Researcher: The target is a 6-phosphofructo-2-kinase domain-containing protein from Mesangiospermae.

Target sequence: MHLTPRPILLTRHGESIDNVRGRIGGDTVLSEAGELYAKKLAKFMDKRLKNERAASIWTSTLQRTILTAGPIVGLPKIQWRALDEIYVGVCDGMTYEEVKKNMPEEYESREKDKLRYRYPRGESYLDVIQRLEPVIIELERQRAPVVVISHQAVLRALYAYFADRPLKEIPNIEVPLHTIIEIQMGVTGVQEKRYKLM

Starting binder: MEEEELIRARLKRRLRWLEEILEYLEERIKELIEEADENGDEEGKEELWRILVRVEYYSWLIAIFRRYIERKERR

This is the structural model for those sequences.
């Protein structure tokens, strides 16, 4: 029976080339450090999920999440477009310094209300939250652990939902690279454990 | 039962999540009403008011349902 809720394990992709360059968005592959994380992640999951044959790996459709999942073997991998990072529209490929310099009004608007701010031709956090509804529903239907390999903005939203945090906190939730956030929901509350692999 | 309690906790979380999303929608609709008023768009303003009334009604219903579930948790 499902008396004990199954854990959900959240992790960002390993460091990407665009992370090294400080660039927003994109679809670059992993850096050397990101590739090392993917290997460490696979070792961690081999141990953590060895008795969980029905567990699954959920990624976005972007290279960096798919590549981070690559070394994990023996579990089904499911791609979700809804797990793709927040789309930053015309700011795609820019650094935050370039946005501040070239689009000061956009920069200031975002600083005033990051949750509602929508990038020109892009998304807000509220847009991401909306498209995550099917993912959240499917996560709650799972009877085995799920490892979600996704992106900072998306994982902030998922974390807020499962950890029962207010929407206003989402843009400020800390979801660092190379760290696994394990969430266990129980009757009396939510238990959280973080594993820094690098 | 523990299973029933877990289902209630999940439902409460879903309702609170939806409630907060509707609050942001209400705030956005009110901003659009102000913009319509500033622009003299009376037809748009009236339509937005009708939408706001509906959103406020559903938000109120969700809050009642959430409180009903909370009372059952205390028993």
């Amino acid at each position: 029976m499902h008396l004990t809720p199954r854990p959900i394990l959240l992790t960002r992709h390993g460091e990407s080339i665009d992370n090294v360059r400080g660039r927003i968005g994109g679809d670059t592959v992993l850096s050397e450090a990101g590739e090392l994380y993917a290997k460490k992640l696979a070792k961690f999951m081999d141990k953590r999920l060895k008795n969980e044959r029905a567990a699954s790996i959920w990624t976005s459709t972007l290279q960096r999440t798919i590549l981070t999942a690559g070394p994990i073997v023996g579990l089904p991998k499911i791609q979700w477009r809804a797990l793709d990072e927040i789309y930053v529209g015309v700011c795609d490929g820019m650094t935050y310094e370039e946005v501040k310099k070239n689009m000061p009004e956009e920069y200031e608007s975002r600083e005033k209300d990051k949750l509602r701010y929508r990038y020109p031709r892009g998304e807000s956090y509220l847009d991401v939250i909306q498209r995550l509804e099917p993912v959240i529903i499917e996560l709650e239907r799972q009877r085995a652990p799920v490892v979600v390999i996704s992106h900072q903005a998306v994982l902030r939203a998922l974390y807020a939902y499962f950890a029962d945090r207010p929407l206003k906190e989402i843009p400020n939730i800390e979801v660092p690279l190379h760290t696994i956030i394990e969430i266990q929901m129980g009757v009396t509350g939510v238990q959280e454990k973080r594993y820094k692999l690098m | 039962m523990e299973e029933e309690e877990l289902i209630r906790a999940r439902l409460k979380r879903r309702l609170r999540w939806l409630e907060e999303i509707l609050e942001y929608l209400e705030e956005r609709i009110k901003e659009l009403i102000e913009e319509a008023d500033e622009n003299g768009d009376e037809e748009g303003k009236e339509e937005l008011w009708r939408i706001l009334v509906r959103v406020e009604y559903y938000s109120w219903l969700i809050a009642i349902f959430r409180r009903y579930i909370e009372r059952k948790e205390r028993r």

All structures and outcomes here are computed predictions, untested by experiment.

What do L6Y, R10K, R16K and R28L do in the binder's first helix?

Modeller: They are predicted to weaken binding, so the starting binder remains the working design. Originally, L6 lies against target P5, G186 and V187, R10 hydrogen-bonds to target E140's backbone, and R16 pairs with target D164. The mutant cannot be placed reliably, leaving the cause unclear.

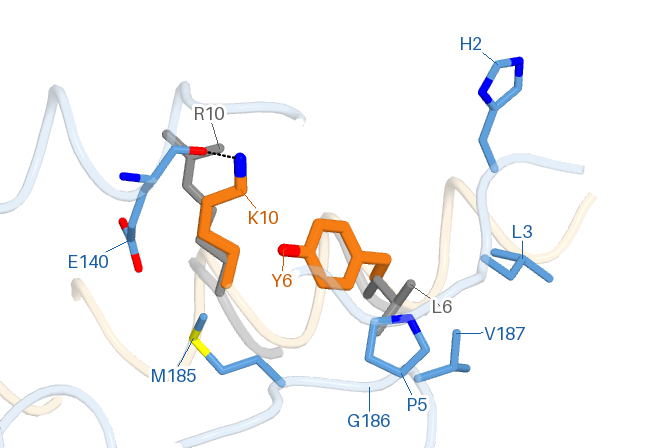
L6Y and R10K near target P5, E140 and V187, with old side chains gray, new ones orange and target residues blue. In every panel, a dashed line is a polar contact in that particular model; a bond that most other predictions lack is treated as absent in the text.

Researcher: What about E20Q with I51R?

Modeller: Predicted affinity increases, and both are kept. Like the glutamate, Q20 touches target L167 and hydrogen-bonds to its backbone, though contact with neighboring P166 goes. Position 51, on the second helix, has no stable partner before or after. A neutral amide may better suit the greasy leucine, but neither substitution is isolated.

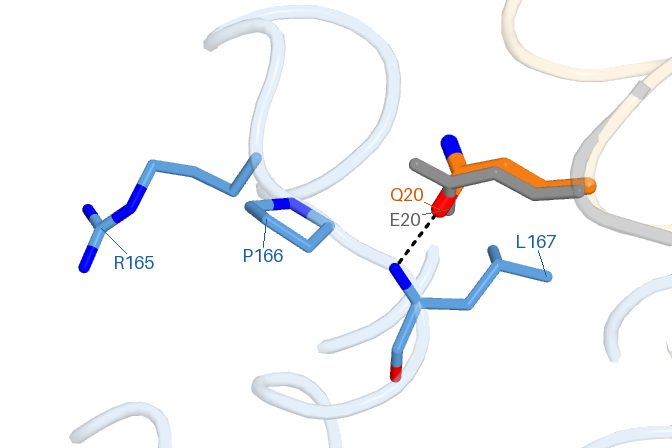
E20Q beside target R165, P166 and L167.

Researcher: And L6F with R13Q?

Modeller: This mutant outperforms in silico and becomes the working design. F6 rests on target M185 and G186. Q13 gives up arginine's salt bridge to target E140 and hydrogen-bonds to target Y161's backbone. Binder R10 now pairs with E140, perhaps making a second arginine unnecessary.

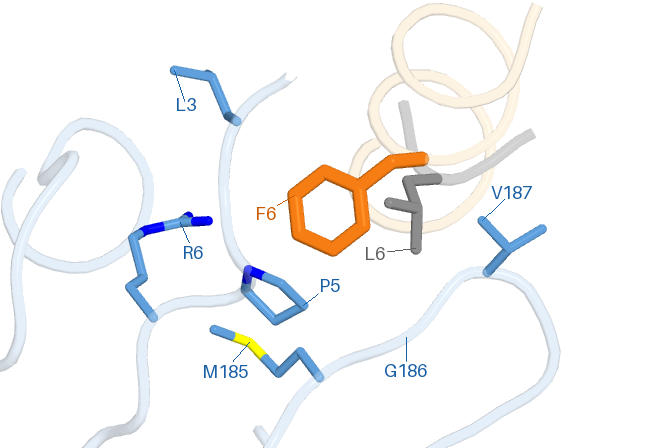
L6F near target P5, M185, G186 and V187.

Researcher: How do E2N, R10L, Q13H and E27D fare?

Modeller: They are predicted to destabilize the complex greatly. Leucine at 10 touches target E140 but cannot pair with its charge, and H13 loses the bond to target Y161's backbone. These losses probably matter most, since binder positions 2 and 27 only graze the target to begin with.

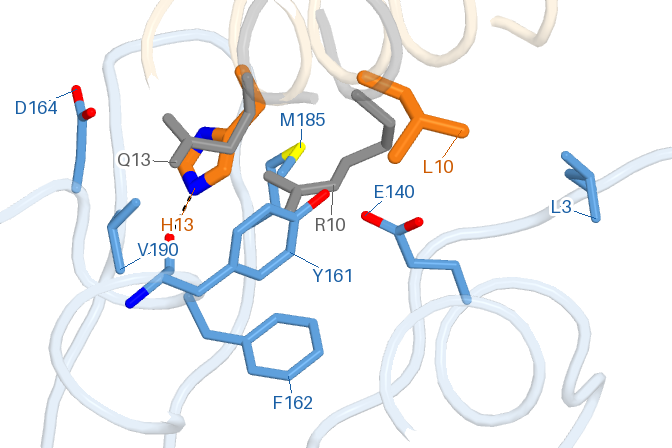
Q13H and R10L among target E140, Y161, D164 and M185.

Researcher: What happens with R16A and E27Q?

Modeller: Predicted affinity is essentially unchanged, and neither is adopted. A16 drops the salt bridge to target D164, while position 27 still just brushes target R116. That bridge seems dispensable, although new contacts by binder F6 and Y24 may compensate.

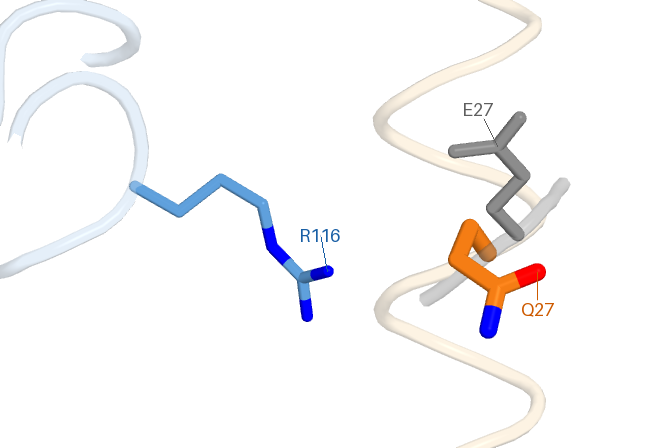
E27Q beside target R116.

Researcher: And A9T, L18Y, Y24A and W60E?

Modeller: The set is computed to be favorable and is carried forward. The new hydroxyl-bearing residues make hydrogen bonds, T9 to target V187's backbone and Y18 to target E133. Shrinking Y24 trades target L115, R116 and L167 for L126, which binder L25 now reaches too. Position 60 stays outside the interface, while binder E47 gains a salt bridge to target R118. No single substitution can take the credit.

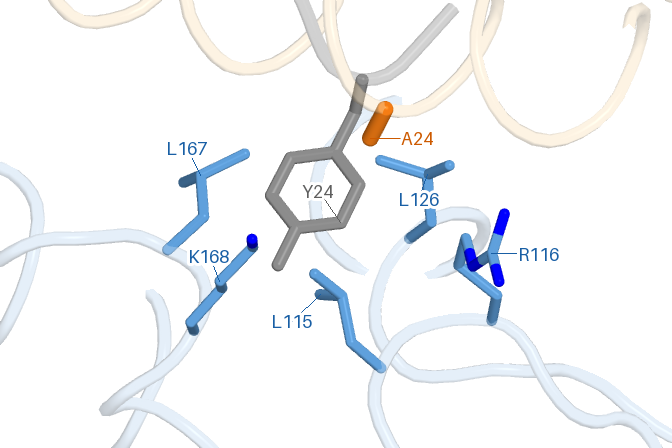
Y24A among target L115, R116, L126 and L167.

Researcher: What of F6Y with I21K?

Modeller: Predicted affinity decreases sharply. K21 pairs with target E133, but brings a charge against target I129 and L167, where shedding water is probably costly. Y6 exchanges target V187 for L3, and binder Q13 loses its hydrogen bond to the target backbone, so either substitution could contribute.

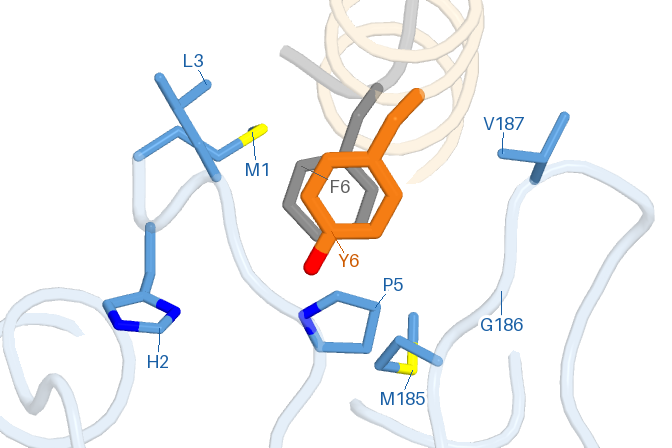
F6Y near target L3, M185, G186 and V187.

Researcher: How about E3M and R54V?

Modeller: The pair underperforms in silico. M3 makes fuller contact with target L3 than glutamate does, but valine cannot reproduce R54's hydrogen bond from the second helix to target Q130. Binder Y57 also loses its bond to target E133. The polar losses plausibly outweigh the added packing.

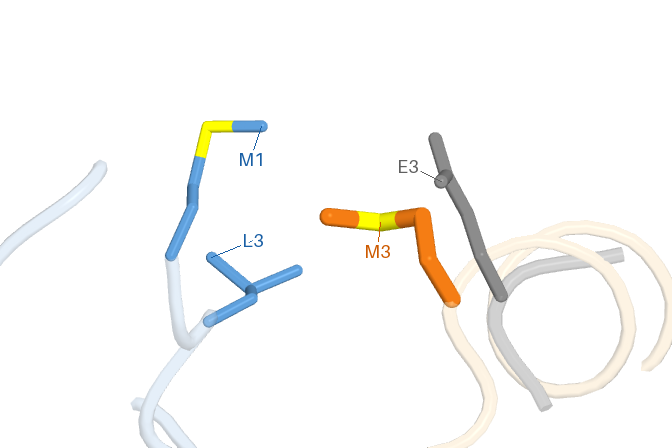
E3M beside target M1 and L3.

Researcher: And R16Y with I21V?

Modeller: They are computed to be unfavorable. Y16 only skims target D164, and the smaller V21 still touches target I129. Losing R16's salt bridge is tolerated in the alanine mutant, so the cause may instead be tyrosine's bulk, a looser fit at 21, or the second helix's lost links to target R118 and Q130.

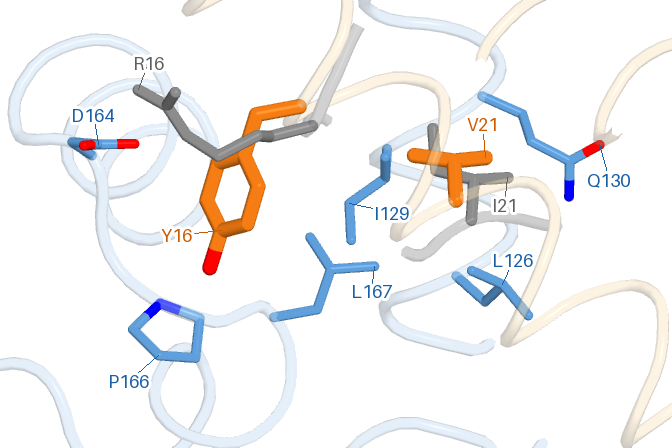
I21V and R16Y near target I129, D164 and L167.

Researcher: What do F6L and E31Q give?

Modeller: They are predicted to weaken binding. Leucine at 6 reaches target L3 but leaves M185, whose sulfur-containing side chain suits an aromatic partner. Neutral Q31 loses the salt bridge to target R116. Binder E27 takes over that pairing, apparently without making up for the losses.

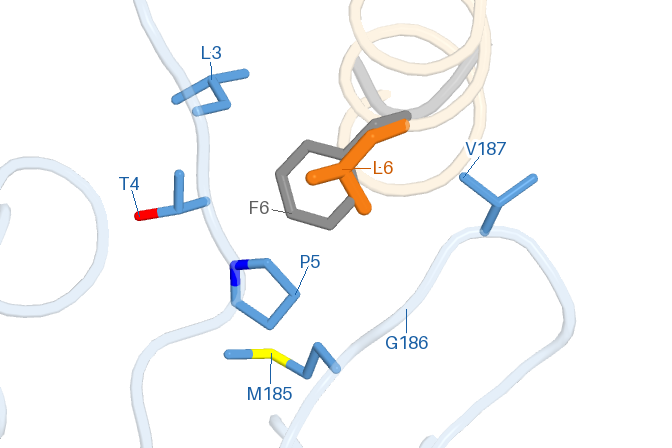
F6L near target L3, M185, G186 and V187.

Researcher: What about E5I and Q20A?

Modeller: The mutant performs about the same in silico, so the working design stands. Position 5 lies against target V187 either way. A20 still touches target L167 without glutamine's hydrogen bond, suggesting that bond is not essential, unless I5 offsets its loss.

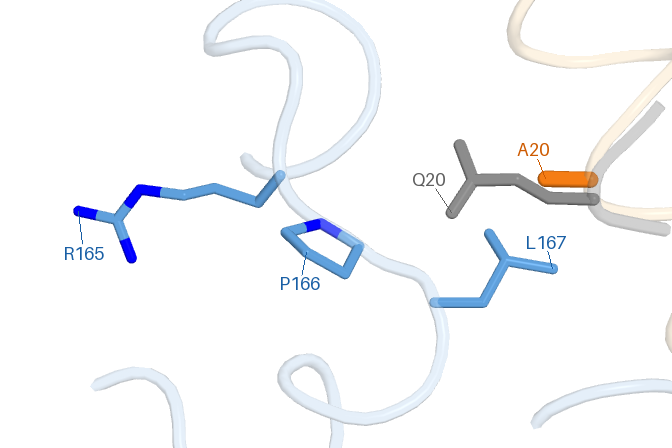
Q20A beside target P166 and L167.

Researcher: And E3A, W17F, E47A and Y58K?

Modeller: Predicted affinity decreases. W17 spans a hydrophobic patch of target I129, I136, A160, Y161, L167 and I170, while the smaller phenylalanine misses I136, A160 and I170. A47 also forfeits the salt bridge to target R118. A3 now touches target M1, and K58 trades packing against target Q130 for pairing with E133, but these gains appear insufficient.

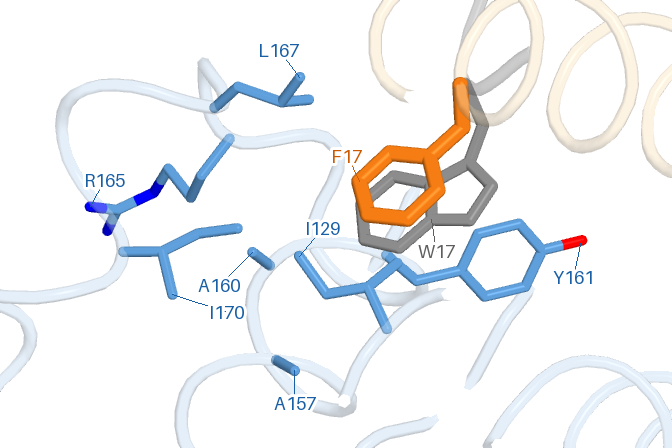
W17F among target I129, A160, Y161, L167 and I170.

Researcher: How do E2T, R10A, E31D and Y57Q fare?

Modeller: They are computed to be strongly unfavorable. None of the new residues holds a lasting contact. Binder E2 is marginal anyway, but the salt bridges from R10 to target E140 and from E31 to target R116 vanish, as does Y57's hydrogen bond to target E133. As with R10L, a large drop accompanies the loss of the E140 pairing, hinting that it is an anchor.

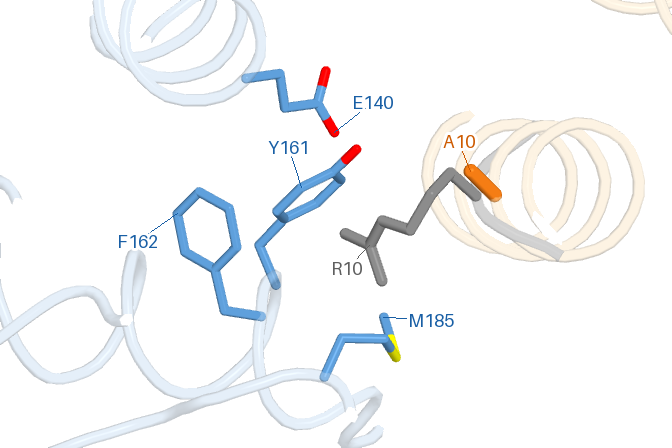
R10A near target E140, Y161 and M185.

Researcher: What happens with R28T and E31D?

Modeller: They are predicted to stabilize the complex, and both join the working design. T28 hydrogen-bonds to target R116, replacing an arginine that hardly touches it and may repel it. The shorter D31 keeps the salt bridge to that residue. Aspartate is therefore compatible here, which points toward the other substitutions for the previous mutant's drop.

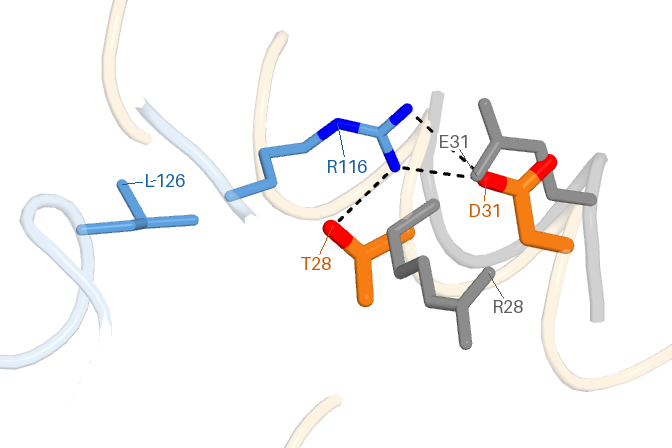
R28T and E31D near target R116 and L126.

Researcher: And Q20L with Y57R?

Modeller: This mutant underperforms in silico. L20 stays against target L167 but cannot hydrogen-bond through its side chain. R57, despite its complementary charge, loses tyrosine's bond and packing with target E133. Since the Q20A mutant tolerates losing the bond at 20, position 57 is the likelier cause.

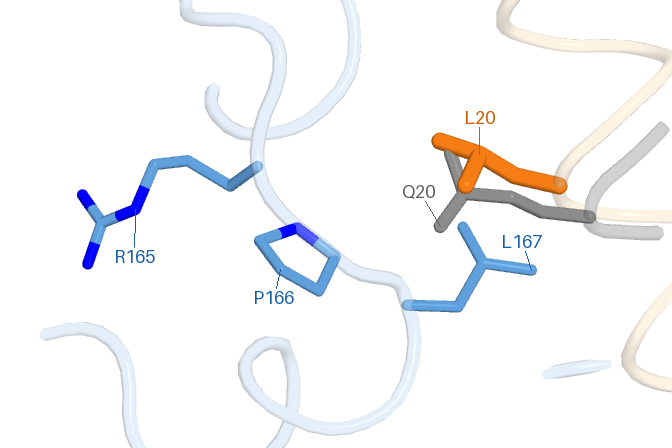
Q20L beside target P166 and L167.

Researcher: What of E2T, T28I, R51H and Y57R?

Modeller: Together they are predicted to destabilize the complex. I28 touches target R116 without threonine's hydrogen bond, and R57 again leaves target E133. T2 remains peripheral. H51 removes a positive charge near target R118, but any relief seems too small to offset the losses.

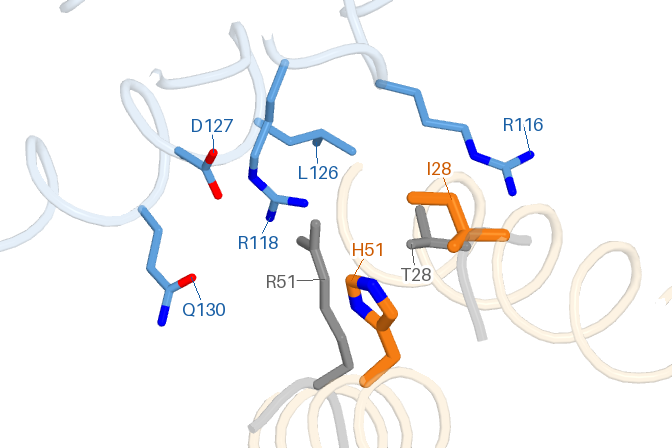
T28I and R51H near target R116 and R118.

Researcher: How about I21W and I69A?

Modeller: Predicted affinity decreases. W21 keeps target I129, adds L126, Q130 and L167, and hydrogen-bonds to L126's backbone. However, binder W17 loses target I136 and binder L25 loses target L126, so the large ring may crowd its neighbors. Position 69 has no stable target contact, though alanine there could affect the binder's fold.

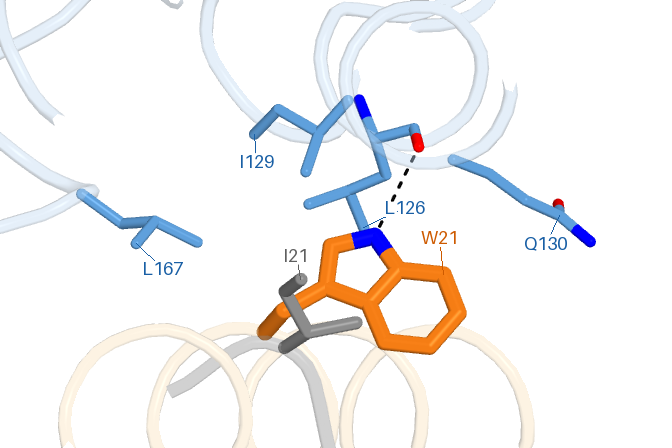
I21W among target L126, I129, Q130 and L167.

Researcher: And Q20E, L25F, E47L and R54K?

Modeller: They are predicted to weaken binding greatly. F25 leaves target L126 and only grazes Q130, while L47 loses the salt bridge to target R118. E20 and K54 retain their hydrogen bonds to target L167 and Q130, respectively, although E20 returns a charge beside that leucine. The penalty may well be shared.

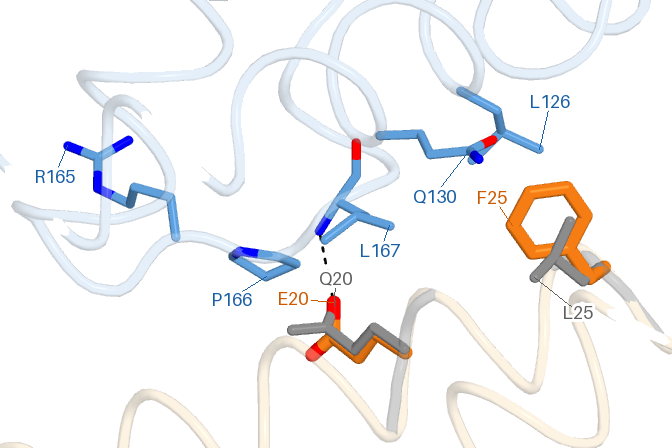
Q20E and L25F near target L126, Q130 and L167.

Researcher: Which design comes out best overall?

Modeller: The working design carrying L6F, A9T, R13Q, L18Y, E20Q, Y24A, R28T, E31D, I51R and W60E, which far outperforms the starting binder in silico and has a confidently predicted interface.

Its sequence: MEEEEFIRTRLKQRLRWYEQILEALEETIKDLIEEADENGDEEGKEELWRRLVRVEYYSELIAIFRRYIERKERR

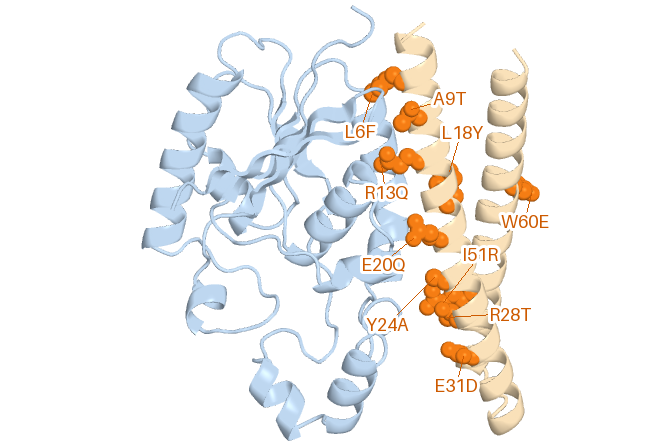
The final complex, with the target pale blue, the binder pale orange and side chains that differ from the start as orange spheres.

Researcher: What does this target want from a binder?

Modeller: The predictions favor a hydrophobic face on the first helix, though the grouped substitutions make each assignment an inference. Tryptophan at 17 covers the patch around target Y161 and L167, isoleucine at 21 meets target I129, and alanine at 24 and leucine at 25 share target L126. Phenylalanine at 6 covers target M185 through V187.

Around that face, they favor matched polar partners: arginine at 10 for target E140, threonine at 9 and glutamine at 13 for the target backbone, and threonine at 28 with an acid at 31 for target R116. Tyrosines at 18, 57 and 58 engage target E133, while binder E47 and R54 hold target R118 and Q130. Positions 5, 16 and 20 look more tolerant.

The predictions disfavor mutants that remove R10 or Y57, shrink W17, or put charge or extra bulk at 21, even when new contacts appear in exchange.